Q: The target is a DUF192 domain-containing protein from Verrucomicrobiota.

Target sequence: MTFYRIAAIGLAVAMFALTGCAKGESAAGAPKADAEMPVAAAELKTVADYFPIHVGDKVVRVQIAATMPEMQRGLMGRAFIAADEGMVFLYEKPQQMSFWMRNTPTALDIGFFQADGTLGEIYQMYPFDETPVSSLGDDYTLALEMNQGWFGKHELKPGAKISLKELAAALRARGFRPEKFGVPAE

Starting binder: MKKRYIYKLKLILIYNGKEFERDVSILTSDDEDTIEDKIKAKFLKENGIDNDDYYIFITVDVEEVEEE

Predicted starting complex, target first:
């Protein structure tokens, strides 16, 4: 009797609603030793910020999910997503992708990209559908979620390229090294 | 080296009196029969269908990728 091992399901991005943020309380009066002018610190961008990125000849405005909590939250609870807005998910290693629509009220398309920025596969995802959508390929490091119909409306086909240069700039603005995600630094 | 194709597939699944429809687009070197089989198997697995009481219909549009 021959047993076939089913290949391990790739990383499942579980989309959970995050309940409330607790604000940290800080107490500190700084002693007045020297008067210093307040200096505006450069602020890193967060997952809440949008970046313009070319996909083929089109520009999307995307948030960057680059940590496990950010990817697990994804677009959960978003009842409205503007037509040119979406989210890019970044992974450190090539893998099979697996996504679902738990707690996600907006119909989406998802595209899976290879490390060189090539779009390989496009799928539809439906509101609240917890059925996983997995890639056939196992060499993806990027996923892009957009409103359902976005790829077709803009004639974006597999083979199109996401700009790795713009993605690297967005990652640096978020305080990440692009190379951590297989994205060239320049 | 291998020729690559862009497939646009529309799947229609009928199971338990319900109809499900999915559009898929894929860049691959697989031939059409291979990609159809892979997509069917994937869709059945994702939906937890482990019996023969279903109907799947697939339409396929294919484009060969021009080499650069």
């Amino acid at each position: 009797m021959t047993f076939y091992r089913i290949a391990a399901i790739g990383l499942a991005v579980a989309m959970f609603a995050l309940t409330g943020c607790a604000k940290g309380e800080s107490a500190a009066g700084a002693p007045k030793a020297d008067a210093e002018m307040p200096v505006a610190a450069a602020e890193l961008k967060t997952v809440a910020d949008y970046f313009p990125i070319h996909v083929g000849d089109k520009v999307v405005r995307v948030q960057i999910a680059a940590t496990m909590p950010e990817m697990q939250r994804g677009l959960m609870g978003r009842a409205f997503i503007a037509a040119d807005e979406g989210m890019v998910f970044l992974y450190e290693k090539p893998q099979q992708m697996s996504f679902w629509m738990r707690n996600t009220p907006t119909a989406l398309d998802i595209g899976f990209f290879q490390a060189d920025g090539t779009l390989g596969e496009i799928y539809q995802m439906y509101p609240f559908d917890e059925t996983p959508v997995s890639s056939l390929g196992d060499d993806y490091t990027l996923a892009l979620e957009m409103n359902q119909g976005w790829f077709g409306k803009h004639e974006l086909k597999p083979g199109a390229k996401i700009s790795l240069k713009e993605l690297a700039a967005a990652l640096r603005a978020r305080g990440f090294r692009p190379e951590k995600f297989g994205v060239p630094a320049e | 080296m291998k020729k690559r194709y862009i497939y646009k597939l529309k799947l229609i699944l009928i199971y338990n009196g319900k109809e499900f429809e999915r559009d898929v687009s894929i860049l691959t070197s697989d031939d059409e029969d291979t990609i159809e089989d892979k997509i069917k198997a994937k869709f059945l697995k994702e939906n937890g269908i482990d019996n023969d009481d279903y109907y799947i219909f697939i339409t396929v549009d294919v484009e060969e990728v021009e080499e650069e």

A: All structures and binding effects here are computational predictions, with no experimental measurements behind them.

Q: With the starting binder as the template, what does K42D/K45I do?

A: It is predicted to bind much worse. Lys42, on the binder's helix, lies against target Tyr123, Ser134 and Leu136 and hydrogen-bonds to the Ser134 backbone. The short Asp42 reaches only Leu136, and binder Arg22 loses its salt bridge to target Asp129. Position 45 makes no lasting contact either way, so losing Lys42 is the likelier cause.

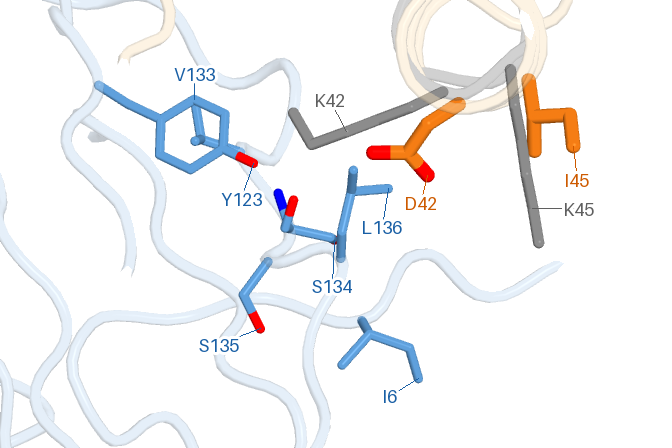
K42D/K45I near target Tyr123, Ser134 and Leu136, with old side chains gray, new ones orange and target residues blue. In every panel, a dashed line is a polar contact in that particular model; only those that persist from model to model count as bonds in the text.

Q: What about V24L/E46D?

A: Predicted binding is improved, and this becomes the template. Leu24, on the binder's second strand, meets target Tyr123 as valine did. On the helix, Asp46 keeps glutamate's contact with target Pro132 and its hydrogen bond to the Ser134 backbone, and adds one to the serine's side chain. The shorter acid may fit this loop better, though either substitution could be responsible.

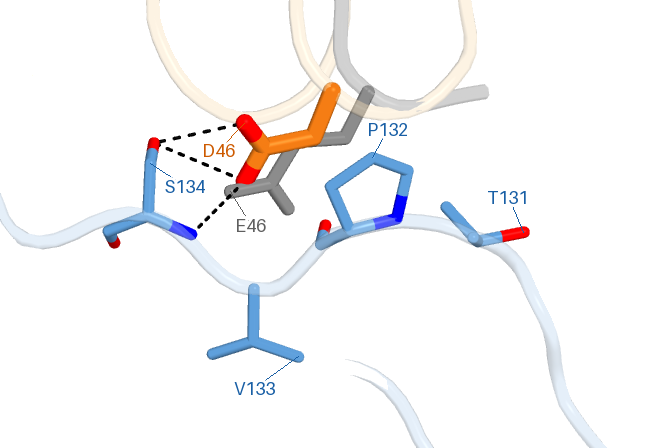
E46D beside target Pro132 and Ser134.

Q: How does I6T/R22E/L27I fare?

A: It is far less likely to bind, by the model, which cannot place it reliably. In the template, binder Ile6 and Leu27 rest against target Pro158, and Arg22 pairs with target Asp129. A polar threonine, a reshaped residue 27 and an acid near Asp129 could each do harm.

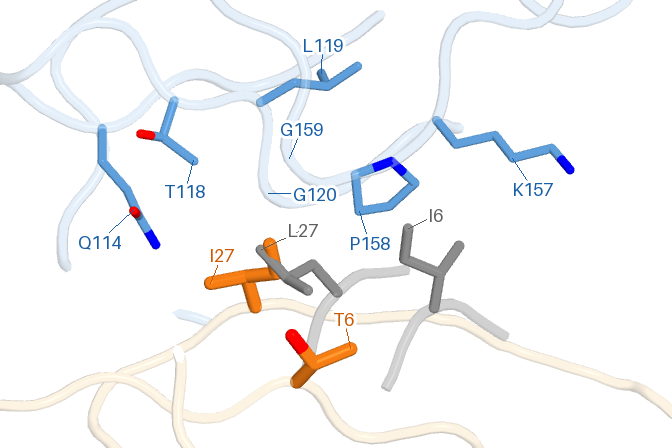
L27I and I6T near target Gly120 and Pro158.

Q: And I6D/D23T/L27K?

A: Predicted affinity is much lower. Asp6, on the binder's first strand, gives up target Pro158 and only grazes Lys157. Lys27 reaches the Pro158 backbone but loses the main-chain hydrogen bond to target Gly120. Thr23 pairs with the target Gln124 backbone, yet the binder moves. Charges probably suit the proline's nonpolar ring poorly.

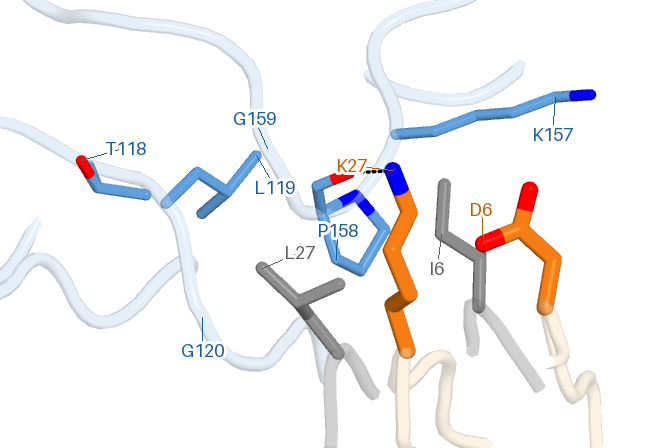
L27K and I6D around target Gly120, Lys157 and Pro158.

Q: What happens with R22W/L24V/D46V?

A: It is a much poorer predicted binder. Trp22 finds target Tyr123 and Val133 but cannot keep the Asp129 salt bridge, while Val24 still meets Tyr123. Val46 touches only target Thr131, losing the hydrogen bonds to Ser134. The new greasy contacts apparently do not repay the polar ones lost.

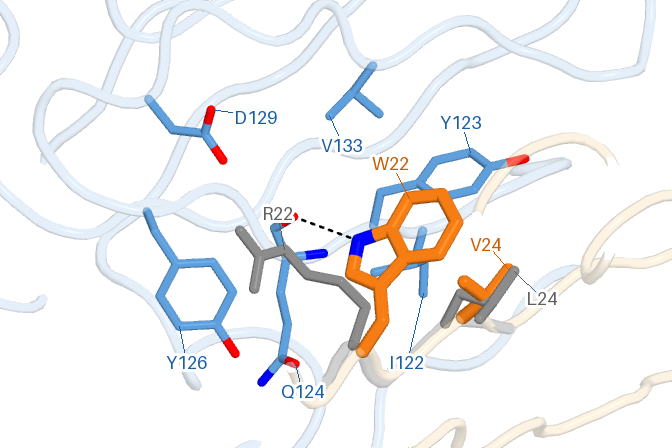
R22W and L24V near target Tyr123, Asp129 and Val133.

Q: What does S25W/I26V change?

A: Predicted binding is essentially unchanged, so the template stays. Trp25 keeps the backbone pairing with target Ile122 and now leans on that residue as well as Pro158. Val26 meets target Glu121 and Leu136 as isoleucine did. Binder Leu27 loses Pro158 and Lys38 loses Leu136, so gains and losses may cancel.

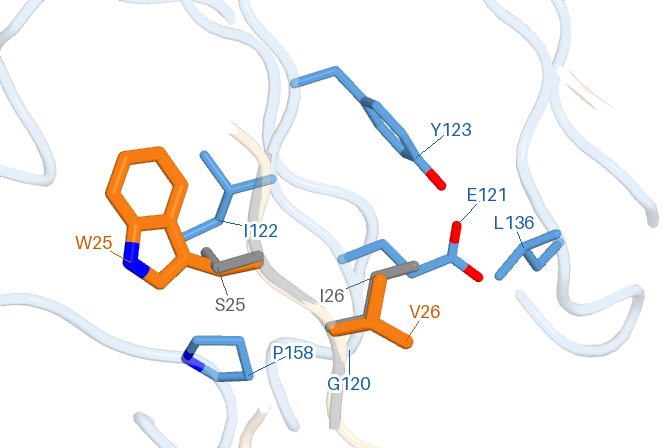
I26V and S25W beside target Glu121, Ile122, Leu136 and Pro158.

Q: How about L24N/I26F?

A: This mutant is predicted to bind worse. Asn24 sets a polar amide against target Tyr123. Phe26 adds Tyr123 to its contacts with Glu121 and Leu136, but the binder repositions and its Ile39 leaves Leu136. The amide may suit this hydrophobic patch poorly, or the ring may crowd it.

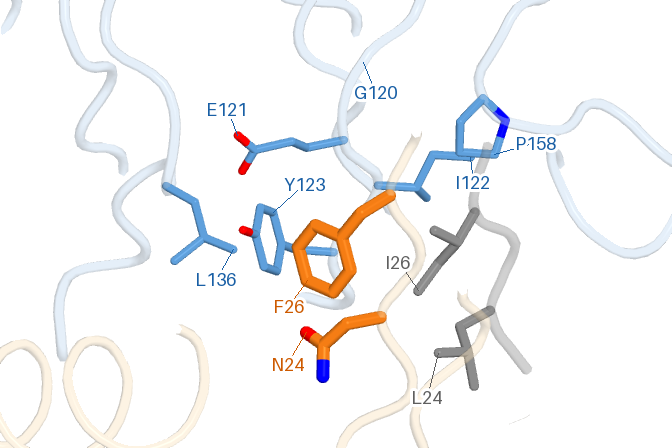
I26F and L24N near target Glu121, Tyr123 and Leu136.

Q: What comes of F20L/K42F/D46S?

A: Predicted binding is sharply reduced. Binder residue 20 is marginal before and after. Phe42 stays against target Ser134 and Leu136 but cannot donate lysine's hydrogen bond, and Ser46 has no stable partner. The binder settles differently, plausibly because its helix has lost its polar hold on Ser134.

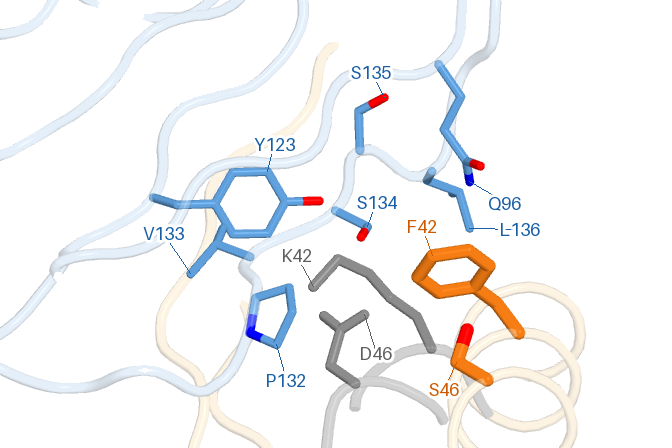
K42F and D46S along target Pro132, Ser134 and Leu136.

Q: And S25N/L27F?

A: Predicted affinity is lower. Both residues keep their backbone bonds, to target Ile122 and Gly120 respectively. Asn25 adds side-chain contact with Ile122, and Phe27 spreads from Pro158 onto target Thr118, Gly120 and Gly159. The contacts do not explain the decline, and touching more of the target is no guarantee of a gain.

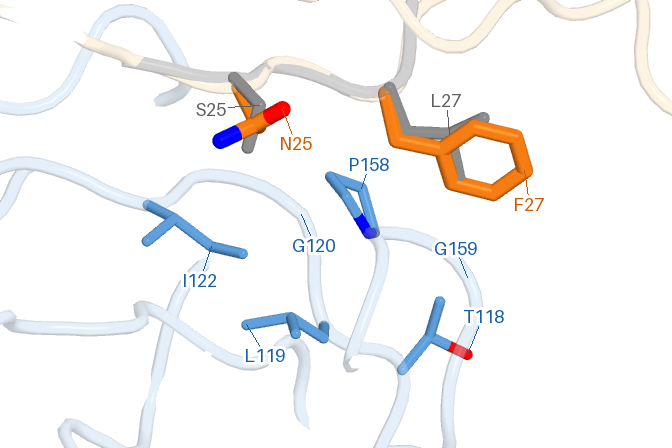
L27F and S25N near target Thr118, Gly120, Ile122 and Pro158.

Q: What is the effect of F20N/I39W?

A: It is a poorer predicted binder. Asn20 loses phenylalanine's faint contact with target Asp129. On the helix, Trp39 keeps target Leu136 and reaches Tyr123, but binder Lys38 loses Leu136 and Lys42 loses Tyr123. The indole may be displacing its neighbors.

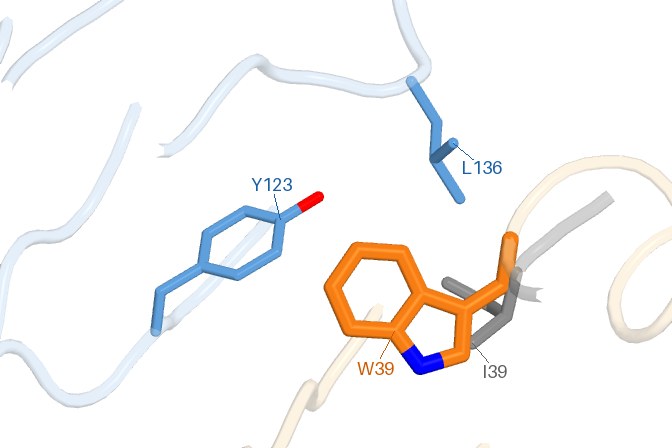
I39W beside target Tyr123 and Leu136.

Q: How does L27E/D46S turn out?

A: It is much less likely to bind, by the model. Glu27 holds the backbone bond to target Gly120 but abandons Pro158. Ser46 only brushes the target loop, without aspartate's hydrogen bonds to Ser134. Both ends of the interface lose contacts, so the blame cannot be divided.

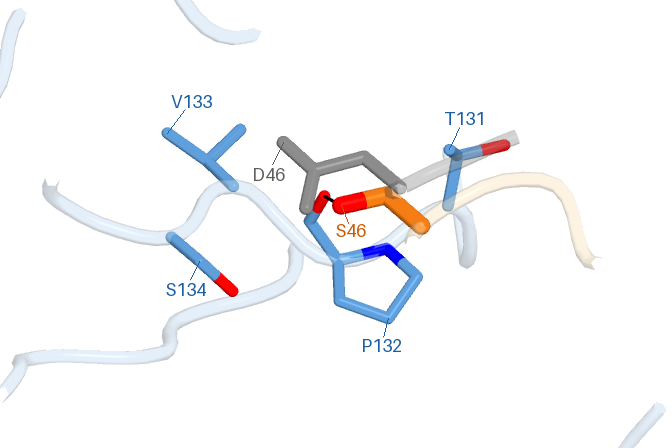
D46S near target Thr131, Pro132 and Ser134.

Q: What about I26N/L27W?

A: It is predicted to bind far worse, and no trustworthy arrangement of the complex emerges. Asn26 replaces the hydrocarbon that met target Glu121 and Leu136, and Trp27 is much bulkier than the leuc­ine beside Pro158. Either might unsettle the strand pairing, but there are no reliable new contacts to check.

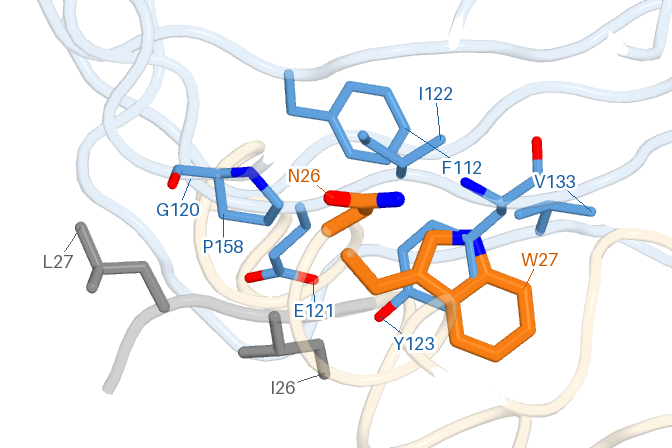
L27W and I26N laid onto the template's pose, near target Gly120, Glu121 and Pro158.

Q: And L27M/D46R/E63V?

A: Predicted binding is reduced. Met27 keeps leucine's contacts and adds target Gly159. Arg46 leaves Ser134 for a salt bridge with target Asp129 and hydrogen bonds to the Thr131 and Pro132 backbone. Val63, on the binder's third strand, touches target Lys157 but loses the salt bridge to it. The new polar links seem not to make up for the old.

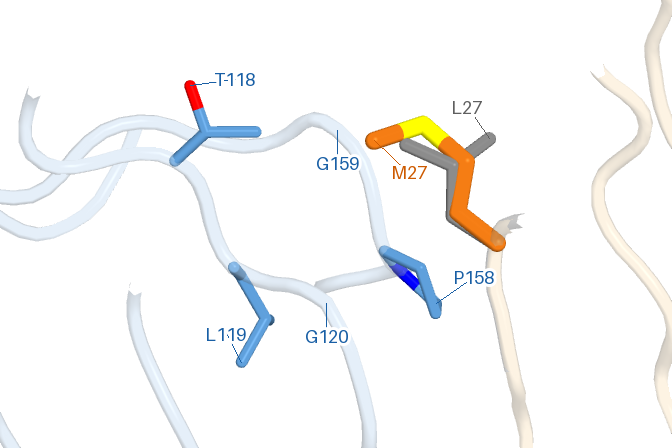
L27M beside target Gly120, Pro158 and Gly159.

Q: What does L24W/K45D do?

A: Predicted affinity is far lower. Trp24 meets target Tyr123 as leucine did, residue 45 remains free of steady partners, and binder Lys38 loses target Leu136. These small changes hardly explain so large a drop. The indole may be too big, or the charge reversal may matter indirectly.

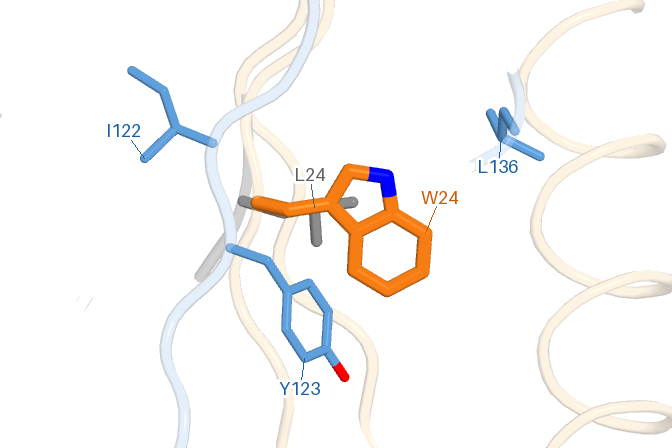
L24W near target Ile122, Tyr123 and Leu136.

Q: How does E21I/D23V/S25Q fare?

A: It is a better predicted binder and becomes the template. Binder residue 21 stays peripheral. Val23 pairs backbone to backbone with target Gln124, replacing aspartate's hydrogen bond, and Gln25 adds side-chain contact with Ile122 while keeping Pro158. Binder Arg22 leaves Asp129 for target Tyr123, Val133 and the Pro132 backbone. Isoleucine and valine favor strands and may steady the pairing, but no substitution is tested alone.

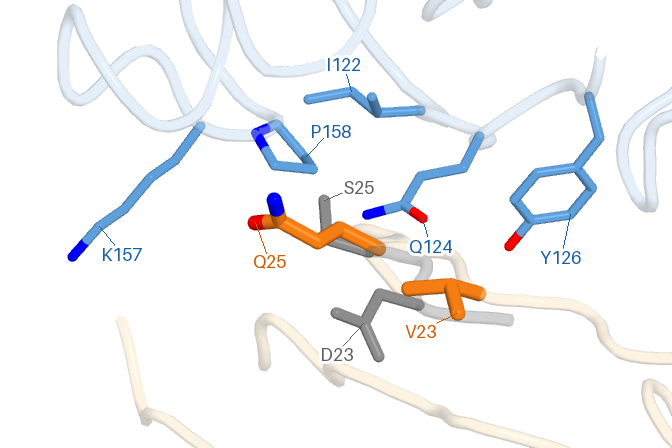
S25Q and D23V along target Ile122, Gln124 and Pro158.

Q: What follows from R22Y/L24W?

A: It is predicted to bind much worse. Tyr22 touches target Tyr126, giving up all of arginine's contacts. Trp24 still meets Tyr123, but the binder is displaced and its Val23 separates from target Gln124. This second decline with Trp24 strengthens the suspicion of crowding, though losing Arg22 could also account for it.

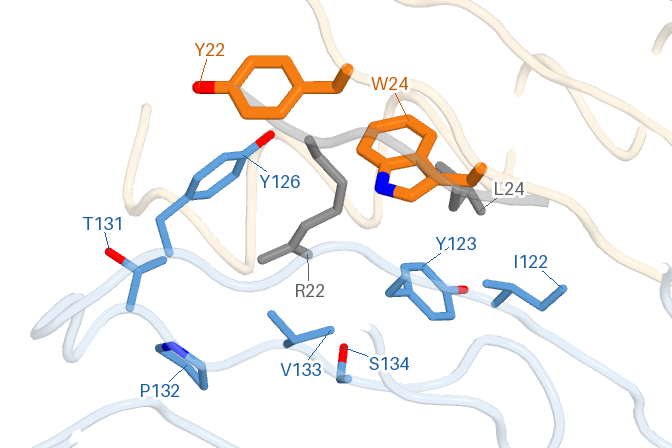
R22Y and L24W near target Tyr123, Tyr126 and Val133.

Q: And V23L/Q25E/D46N?

A: Predicted binding is greatly reduced. Leu23 and Glu25 keep their predecessors' contacts with target Gln124, Ile122 and Pro158. Asn46 still bonds to the Ser134 side chain but trades that residue's backbone for Pro132's, and binder Arg22 swings back to Asp129. Losing the charge at 46 or placing one at 25 may be costly, though the contacts leave this open.

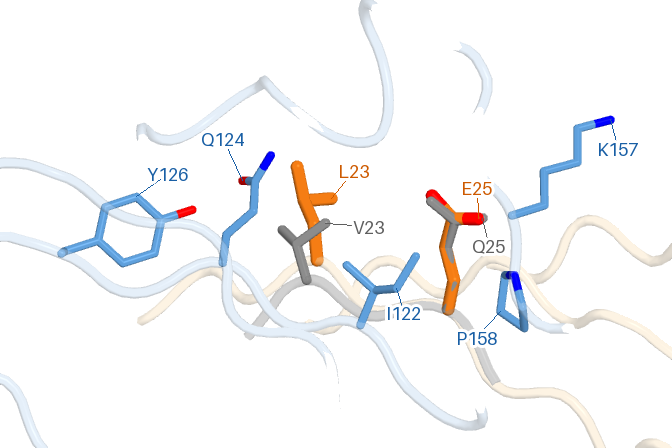
Q25E and V23L beside target Ile122, Gln124 and Pro158.

Q: Which design is best overall?

A: The one carrying E21I/D23V/V24L/S25Q/E46D. It is predicted to bind far better than the starting binder, with a confidently modelled interface.

Final binder: MKKRYIYKLKLILIYNGKEFIRVLQILTSDDEDTIEDKIKAKFLKDNGIDNDDYYIFITVDVEEVEEE

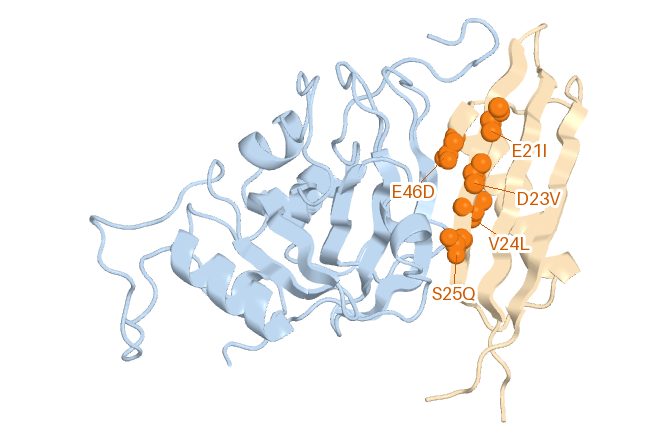
The whole final complex, with the target pale blue, the binder pale orange and side chains that differ from the start as orange spheres.

Q: What does this target want from a binder?

A: The predictions favor a strand that pairs with the target's own, with binder residues 23, 25 and 27 bonding to the backbone of Gln124, Ile122 and Gly120. Valine at 23 and glutamine at 25 serve in the best design. Medium-sized aliphatic side chains are favored around the target's hydrophobic spots: binder Leu24 at Tyr123, Ile26 and Ile39 at Leu136, and Ile6 and Leu27 at Pro158. On the polar side, the predictions favor binder Asp46 and Lys42 at target Ser134, Glu63 opposite Lys157, and Arg22, whose partners can vary.

They argue against aromatic rings at binder positions 22, 24, 26, 27, 39 and 42, charges beside target Pro158, and giving up the acid at 46. Every mutant combines substitutions, so these preferences are inferred from patterns rather than established one residue at a time.